A leucine on a helix of the flagellar assembly factor FliW, from Planctomycetota, sits amid the site used here, alongside loops bearing prolines, glycines and phenylalanines. The starting design is an 80-residue minibinder with three helices. Nothing here is measured, and all structures and effects are predictions.

Target sequence: MPTLPTRRFGPVPLEEADIYRFPSGLPGFPGASRFILLPDPGGAPFQWLQSVDKPDLALVTCDPLLFAPDYRVEVKAEDLAPIGLADVAKGFVLAILTVPSDPKLTTANLLGPLVFNPGTMHARQLVLAKPVAFARVPVFGAAAPC

Starting design: NFSFYNFFMLIGYMAEKVKEMGEDLTDDELEFLELTIRQLEKAIRNMTSEEQRERRERFEGQLENLRELLREEEERRRRR

Modelled complex:
Amino acid sequence: MPTLPTRRFGPVPLEEADIYRFPSGLPGFPGASRFILLPDPGGAPFQWLQSVDKPDLALVTCDPLLFAPDYRVEVKAEDLAPIGLADVAKGFVLAILTVPSDPKLTTANLLGPLVFNPGTMHARQLVLAKPVAFARVPVFGAAAPC
Amino acid sequence: NFSFYNFFMLIGYMAEKVKEMGEDLTDDELEFLELTIRQLEKAIRNMTSEEQRERRERFEGQLENLRELLREEEERRRRR
């Protein structure tokens, strides 16, 4: 069974078909353009975006619907063209989390969501035209900004 | 560094501690588990449209898994 070494999870199964490619890379992480999504083994509503290229690099993500019921990703077709996606509704969205020492203070980056196309296995991080407060939205205990 | 955040991101590790290793959760781990359960309950209540059905069912499955873990931890604490 082919495996991917990871710092946080040890060896994990790696299937080529599970790899999402980020054709524009991931801003802030040069050299990291191939990732897999690992679900939480205990069934929590978080997914780890684990780099195939860098074993130490894993980002925590979640579906924004966990805490932001009215959140919408509105973008131009040109923003989705690099991942072959005609409409955000045909793919799915995850937000990157920042997890501090006190996990009750976890925030999500709703200004820079990740959009995934499972049809092409491509993904990219967008930059939305929204207020700066969307960059650090509390996940627990608060409503998302409008 | 990443080691300070591992316990928060490892509810799967919490399940292993309780179910396979017979170890208690810390108070901080238990608090986080309870907080995550409450957030899922709130999210599910807001997911009423047919377009959200698959995502709601996924959240419901996650909620049931976490409730089971909480029940097991509460039972262990009563036996102490």

That leucine, target L66, meets binder Q39, L40, A43 and F59. Each variant is compared with the parent sequence, the best design so far, and the positions changed are always the binder's.

## Variant 1: positions 35 and 40

The changes are L to F at position 35, which lies against target K104 and F140, and L to V at position 40, which touches target P45 and L66. Both are in helix 2.

The pair is predicted to be very harmful, and no reliable pose emerges. A rigid ring may crowd one spot while the shorter valine underfills the other.

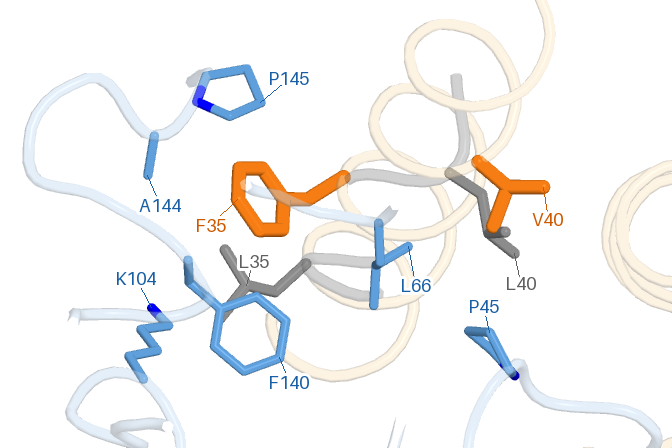
L to F at 35 and L to V at 40 near target P45, L66, K104 and F140, with old side chains gray, new ones orange and target residues blue. Dashes in these pictures mark polar contacts in a single prediction; the description keeps to bonds found in a majority of the models.

## Variant 2: positions 11 and 36

This variant has I to K at position 11 and T to V at position 36. In helix 1, I11 touches target A44 and makes a backbone hydrogen bond with target D40. In helix 2, T36 rests on target P45 and F46.

It is predicted to bind better and becomes the parent sequence. K11 only grazes target D40 and G42, while V36 meets target P45 and F140. Helix 1 gives up its hydrogen bonds to D40, but binder F4 gains target V60 and V99. Swapping threonine's hydroxyl for a methyl plausibly suits the nonpolar surroundings, though either change could supply the gain.

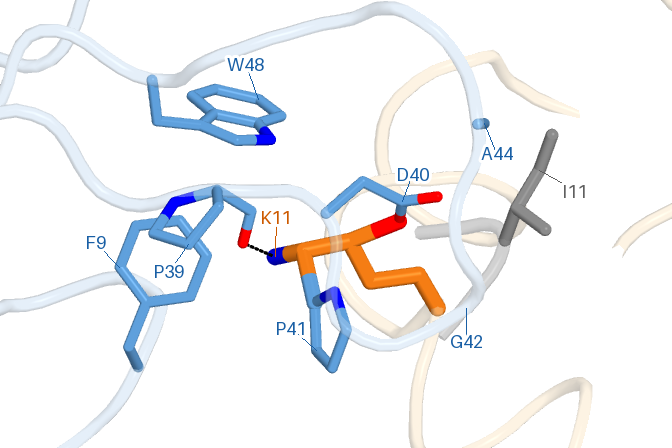
I to K at 11, with target D40, G42 and A44.

## Variant 3: positions 9 and 39

M to F at position 9 replaces a helix 1 residue touching target R8, F9 and W48. Q to L at position 39 replaces a helix 2 residue that contacts target L66 and F140 and hydrogen-bonds to the L66 backbone.

Binding is predicted to be worse. The new phenylalanine meets target F46 and W48, and L39 touches target L66, F67 and F140. Leucine's side chain cannot make the hydrogen bond, a likely cost. Binder Q52 and F59 also lose target L65.

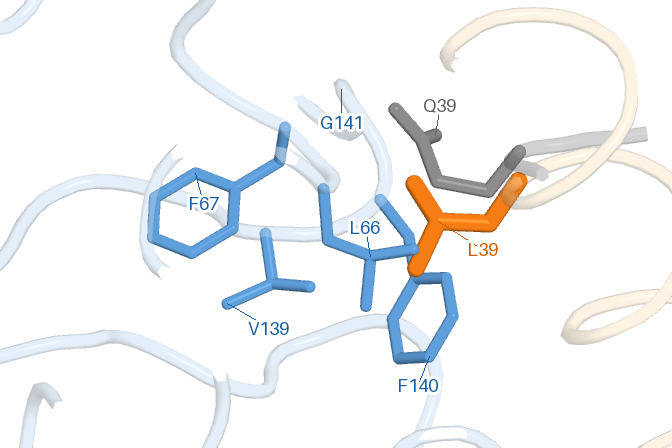
Q to L at 39, with target L66, F67 and F140.

## Variant 4: positions 4 and 11

Helix 1 receives F to L at position 4 and K to W at position 11. F4 contacts target F46, V60, V99 and P103, whereas K11 just brushes target D40 and G42.

Together they are predicted to be harmful. L4 keeps only V99, and W11 lies against target D40, A44 and F46. The tryptophan's new contacts may not repay the loss of a ring that spans a nonpolar patch.

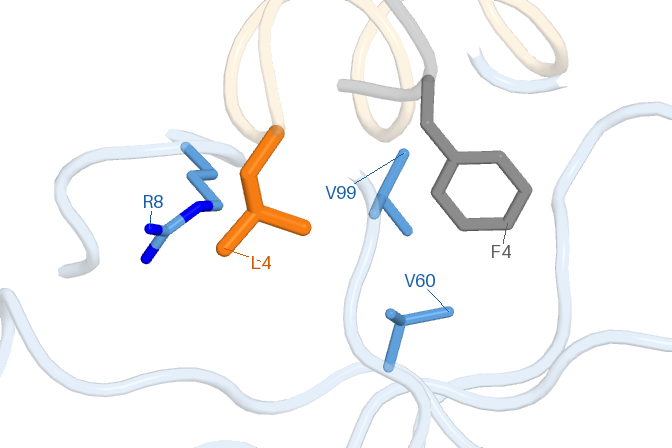
F to L at 4, with the old binder overlaid on the new pose and target R8, V60 and V99 drawn.

## Variant 5: positions 35 and 66

L to R at position 35 alters the contact with target K104 and F140. L to F at position 66, in helix 3, alters the contact with target A44.

This variant is predicted to bind far worse, with no dependable pose. Arginine beside K104 could bring charge repulsion, and the phenylalanine may be too bulky against A44.

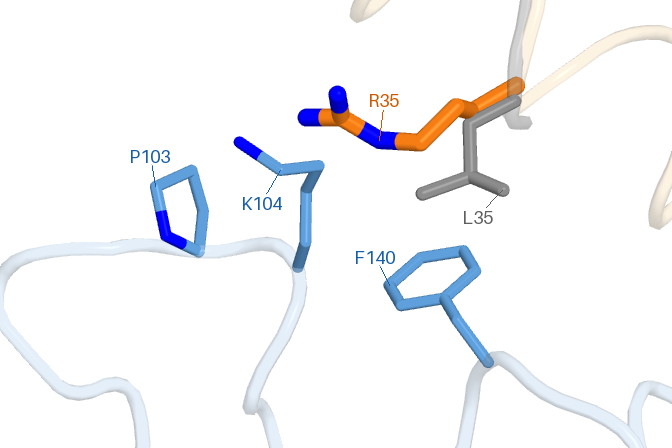
L to R at 35, overlaid on the earlier design's pose, with target P103, K104 and F140.

## Variant 6: positions 9 and 11

Here M to F at position 9 accompanies K to I at position 11. M9 touches target R8, F9 and W48, and K11 skims target D40 and G42.

The pair is predicted to be harmless but no help, so the parent sequence stays. The phenylalanine keeps target R8 and F9, and I11 meets target G42 and A44. Restoring isoleucine at no net cost hints that V36 matters more in variant 2.

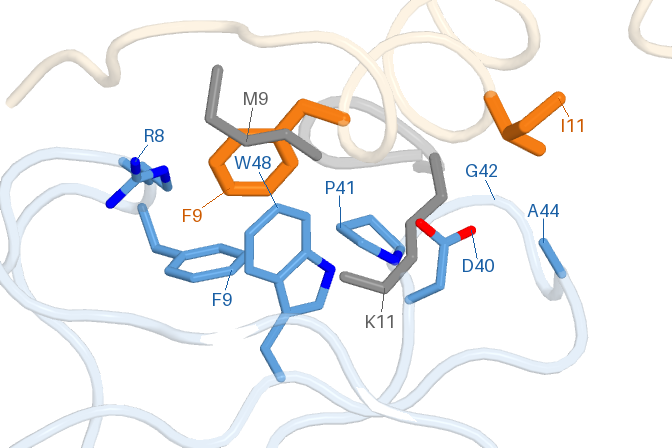
M to F at 9 and K to I at 11, with target R8, F9, G42 and A44.

## Variant 7: positions 4 and 55

F to A at position 4 removes the ring contacting target F46, V60, V99 and P103. R to Y at position 55 replaces a helix 3 residue that touches target L65 and forms a salt bridge with target D63.

The prediction is for worse binding. A4 reaches only target S101, although binder Y5 takes over V60 and V99. Y55 keeps L65 but has no charge to pair with D63. Either loss could explain the decline.

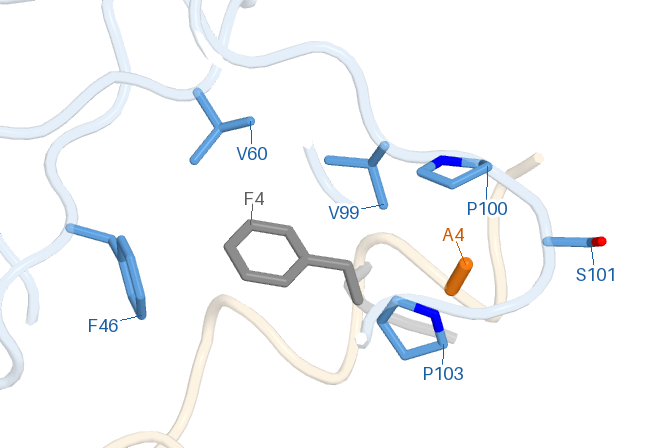
F to A at 4, with target F46, V60, V99, S101 and P103.

## Variant 8: positions 28 and 62

The changes are D to E at position 28, a helix 2 residue without lasting target contact, and Q to N at position 62, a helix 3 residue lying against target G43 and P45.

They are predicted to be helpful, and both pass into the parent sequence. E28 still makes no lasting contact. N62 touches target G43, A44 and P45 and hydrogen-bonds to the backbone of the first two, while binder F59 gains target P45. The shorter amide probably fits this loop more closely, though a contribution from E28 cannot be excluded.

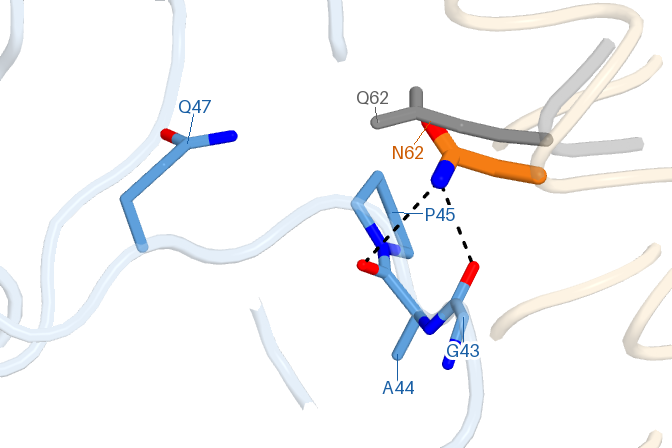
Q to N at 62, with target G43, A44 and P45.

## Variant 9: positions 46 and 59

N to P at position 46 affects the end of helix 2, beside target P69. F to A at position 59 affects a helix 3 residue contacting target P45, D63, L65 and L66.

Much worse binding is predicted, and the model finds no trustworthy pose. Alanine likely leaves a cavity where the ring joins two parts of the site, and proline may distort the helix.

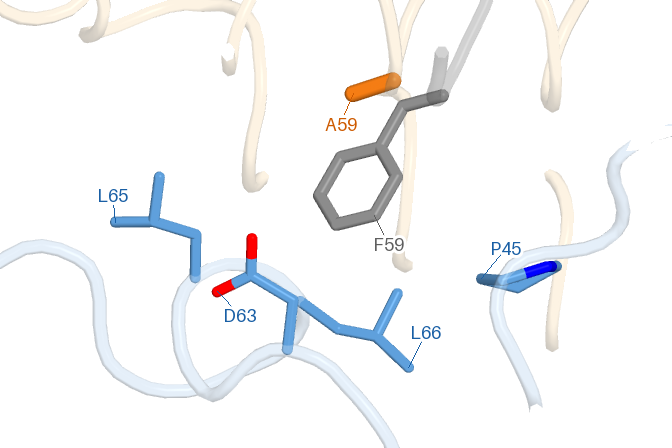
F to A at 59, with target P45, D63, L65 and L66.

## Variant 10: positions 7 and 32

This variant combines F to H at position 7, a helix 1 residue with no persistent contact, and F to L at position 32, in helix 2 against target P103, K104 and F140.

Predicted binding is about the same, and neither change is kept. H7 also stays off the target, L32 retains only P103, and the pose shifts. The contacts do not explain why losing the ring is tolerated.

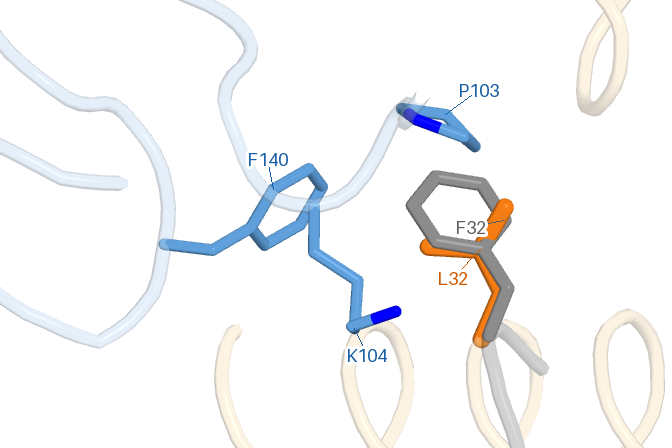
F to L at 32, with target P103, K104 and F140.

## Variant 11: positions 5 and 9

Y to K at position 5 joins M to F at position 9, both in helix 1. Y5 touches target R8, and M9 touches target F9 and W48.

The combination is predicted to be harmless, without displacing the parent sequence. K5 makes no steady contact, while the phenylalanine meets target D40, P41, F46 and W48. This second neutral result with phenylalanine at 9 points toward position 39 as the problem in variant 3.

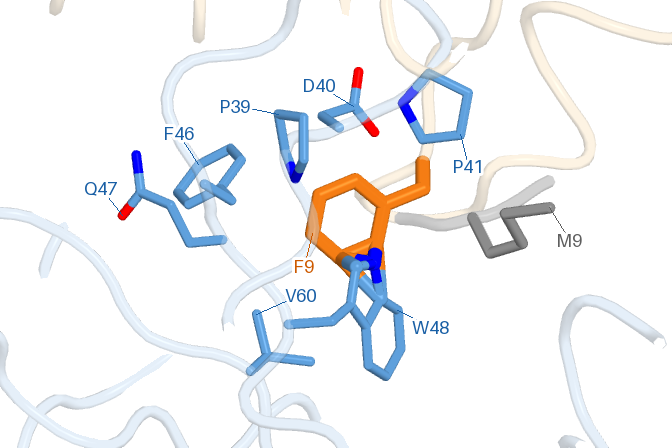
M to F at 9, with target D40, P41, F46 and W48.

## Variant 12: positions 32 and 40

Helix 2 takes F to Y at position 32, against target P103, K104 and F140, and L to V at position 40, against target P45 and L66.

The variant is predicted to bind worse. Y32 loses K104, and V40 no longer reaches target L66. Valine at 40 also appears in variant 1, which suggests it is too short, though tyrosine's hydroxyl may cost something too.

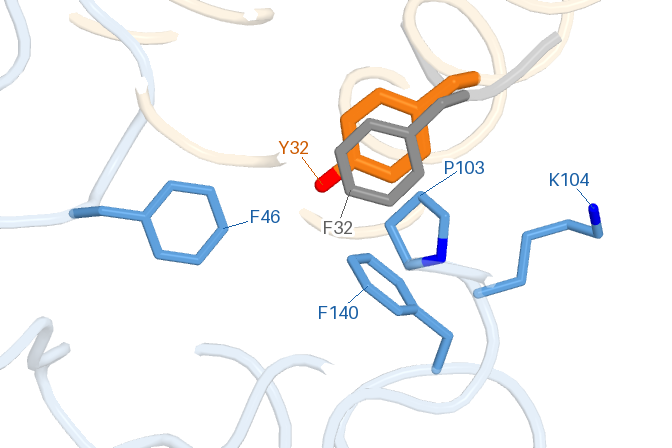
F to Y at 32, with target F46, P103, K104 and F140.

## Variant 13: positions 39 and 43

Q to M at position 39 comes with A to V at position 43, one helical turn away. Both old residues touch target L66, with Q39 also bonding to its backbone and contacting target F140.

These changes are predicted to be very harmful. M39 keeps both neighbors but lacks the hydrogen bond. V43 meets target L65 and L66, while binder Q52 and F59 lose L65. The decline exceeds that of variant 3, so valine's bulk may add to the cost of the missing bond.

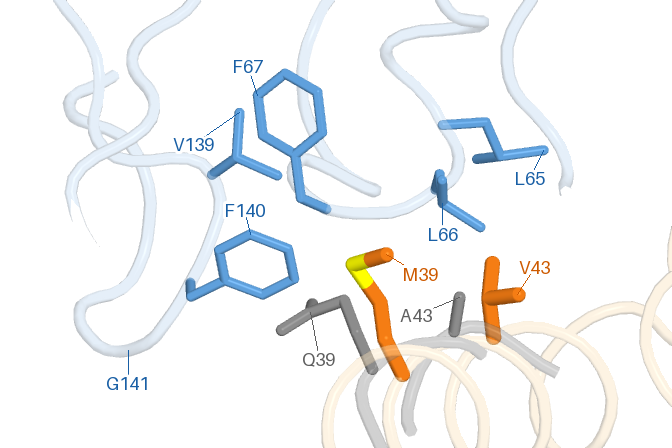
Q to M at 39 and A to V at 43, with target L65, L66 and F140.

## Variant 14: positions 39 and 43

The changes are Q to V at position 39 and A to L at position 43. Again, the old residues flank target L66, with Q39 supplying the hydrogen bond and touching target F140.

Binding is predicted to be far worse, and no credible pose remains. Valine cannot replace the amide, and leucine probably overfills the alanine's space.

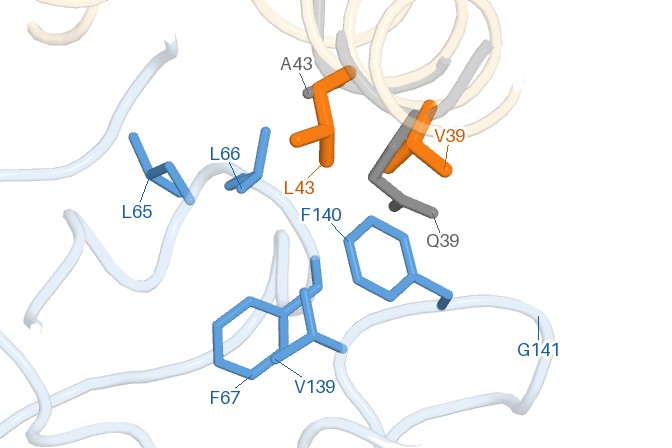
Q to V at 39 and A to L at 43, overlaid on the earlier design's pose, with target L65, L66 and F140.

## Variant 15: positions 5 and 6

Y to K at position 5 replaces the residue touching target R8. N to S at position 6 replaces its neighbor, which has no regular contact.

The pair is predicted to be neutral and is not carried forward. K5 grazes target V99, S6 stays clear, and binder M9 picks up target R8. As in variant 11, the tyrosine seems dispensable.

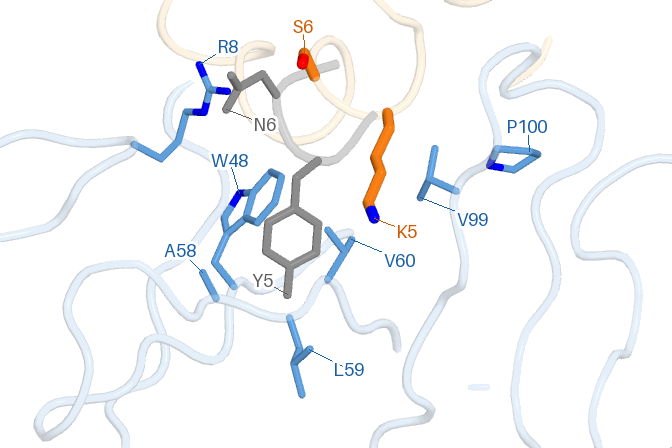
Y to K at 5 and N to S at 6, with target R8, W48 and V99.

## Variant 16: positions 5 and 31

Y to M at position 5 alters the contact with target R8. E to Y at position 31 alters a helix 2 residue that only brushes target K104.

The result is predicted to be harmful. M5 grazes target W48, and Y31 grazes target D102 and K104. Binder K42 gains a hydrogen bond to the target G141 backbone, but binder L66 loses target A44. Since position 5 tolerates lysine, losing the negative charge near K104 may matter, though the contacts give no clear explanation.

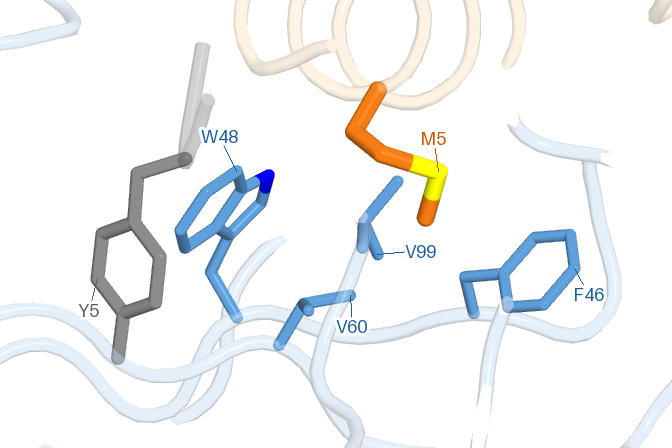
Y to M at 5, with the old binder overlaid on the new pose and target W48, V60 and V99 drawn.

## What the target favors

The best design is variant 8, which has a confidently modelled interface and is predicted to bind better than the start. It carries I to K at position 11, D to E at position 28, T to V at position 36 and Q to N at position 62.

Final design: NFSFYNFFMLKGYMAEKVKEMGEDLTDEELEFLELVIRQLEKAIRNMTSEEQRERRERFEGNLENLRELLREEEERRRRR

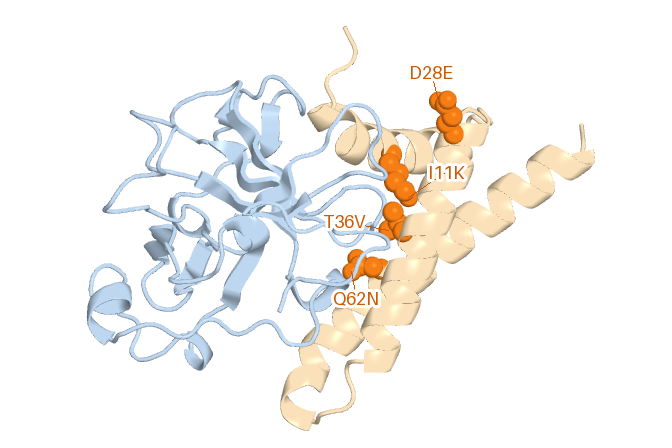
The whole final complex, with the target pale blue, the binder pale orange and side chains that differ from the start as orange spheres.

Because the changes come in pairs, each position's role is an inference. The predictions favor nonpolar packing from binder L35, V36, L40 and F59 across target P45, L65, L66 and F140, with a small alanine at 43 and a phenylalanine at 4 near target V99. They also favor polar groups with specific partners: binder Q39 at the target L66 backbone, N62 at the target G43 and A44 backbone, and R55 at target D63.

Binder positions 5, 6, 7, 9 and 11 accept some substitutions, and 32 accepts leucine with a shifted pose. The predictions argue against nonpolar residues at 39, added bulk at 43, a ring or positive charge at 35, and smaller side chains at 4, 40 or 59.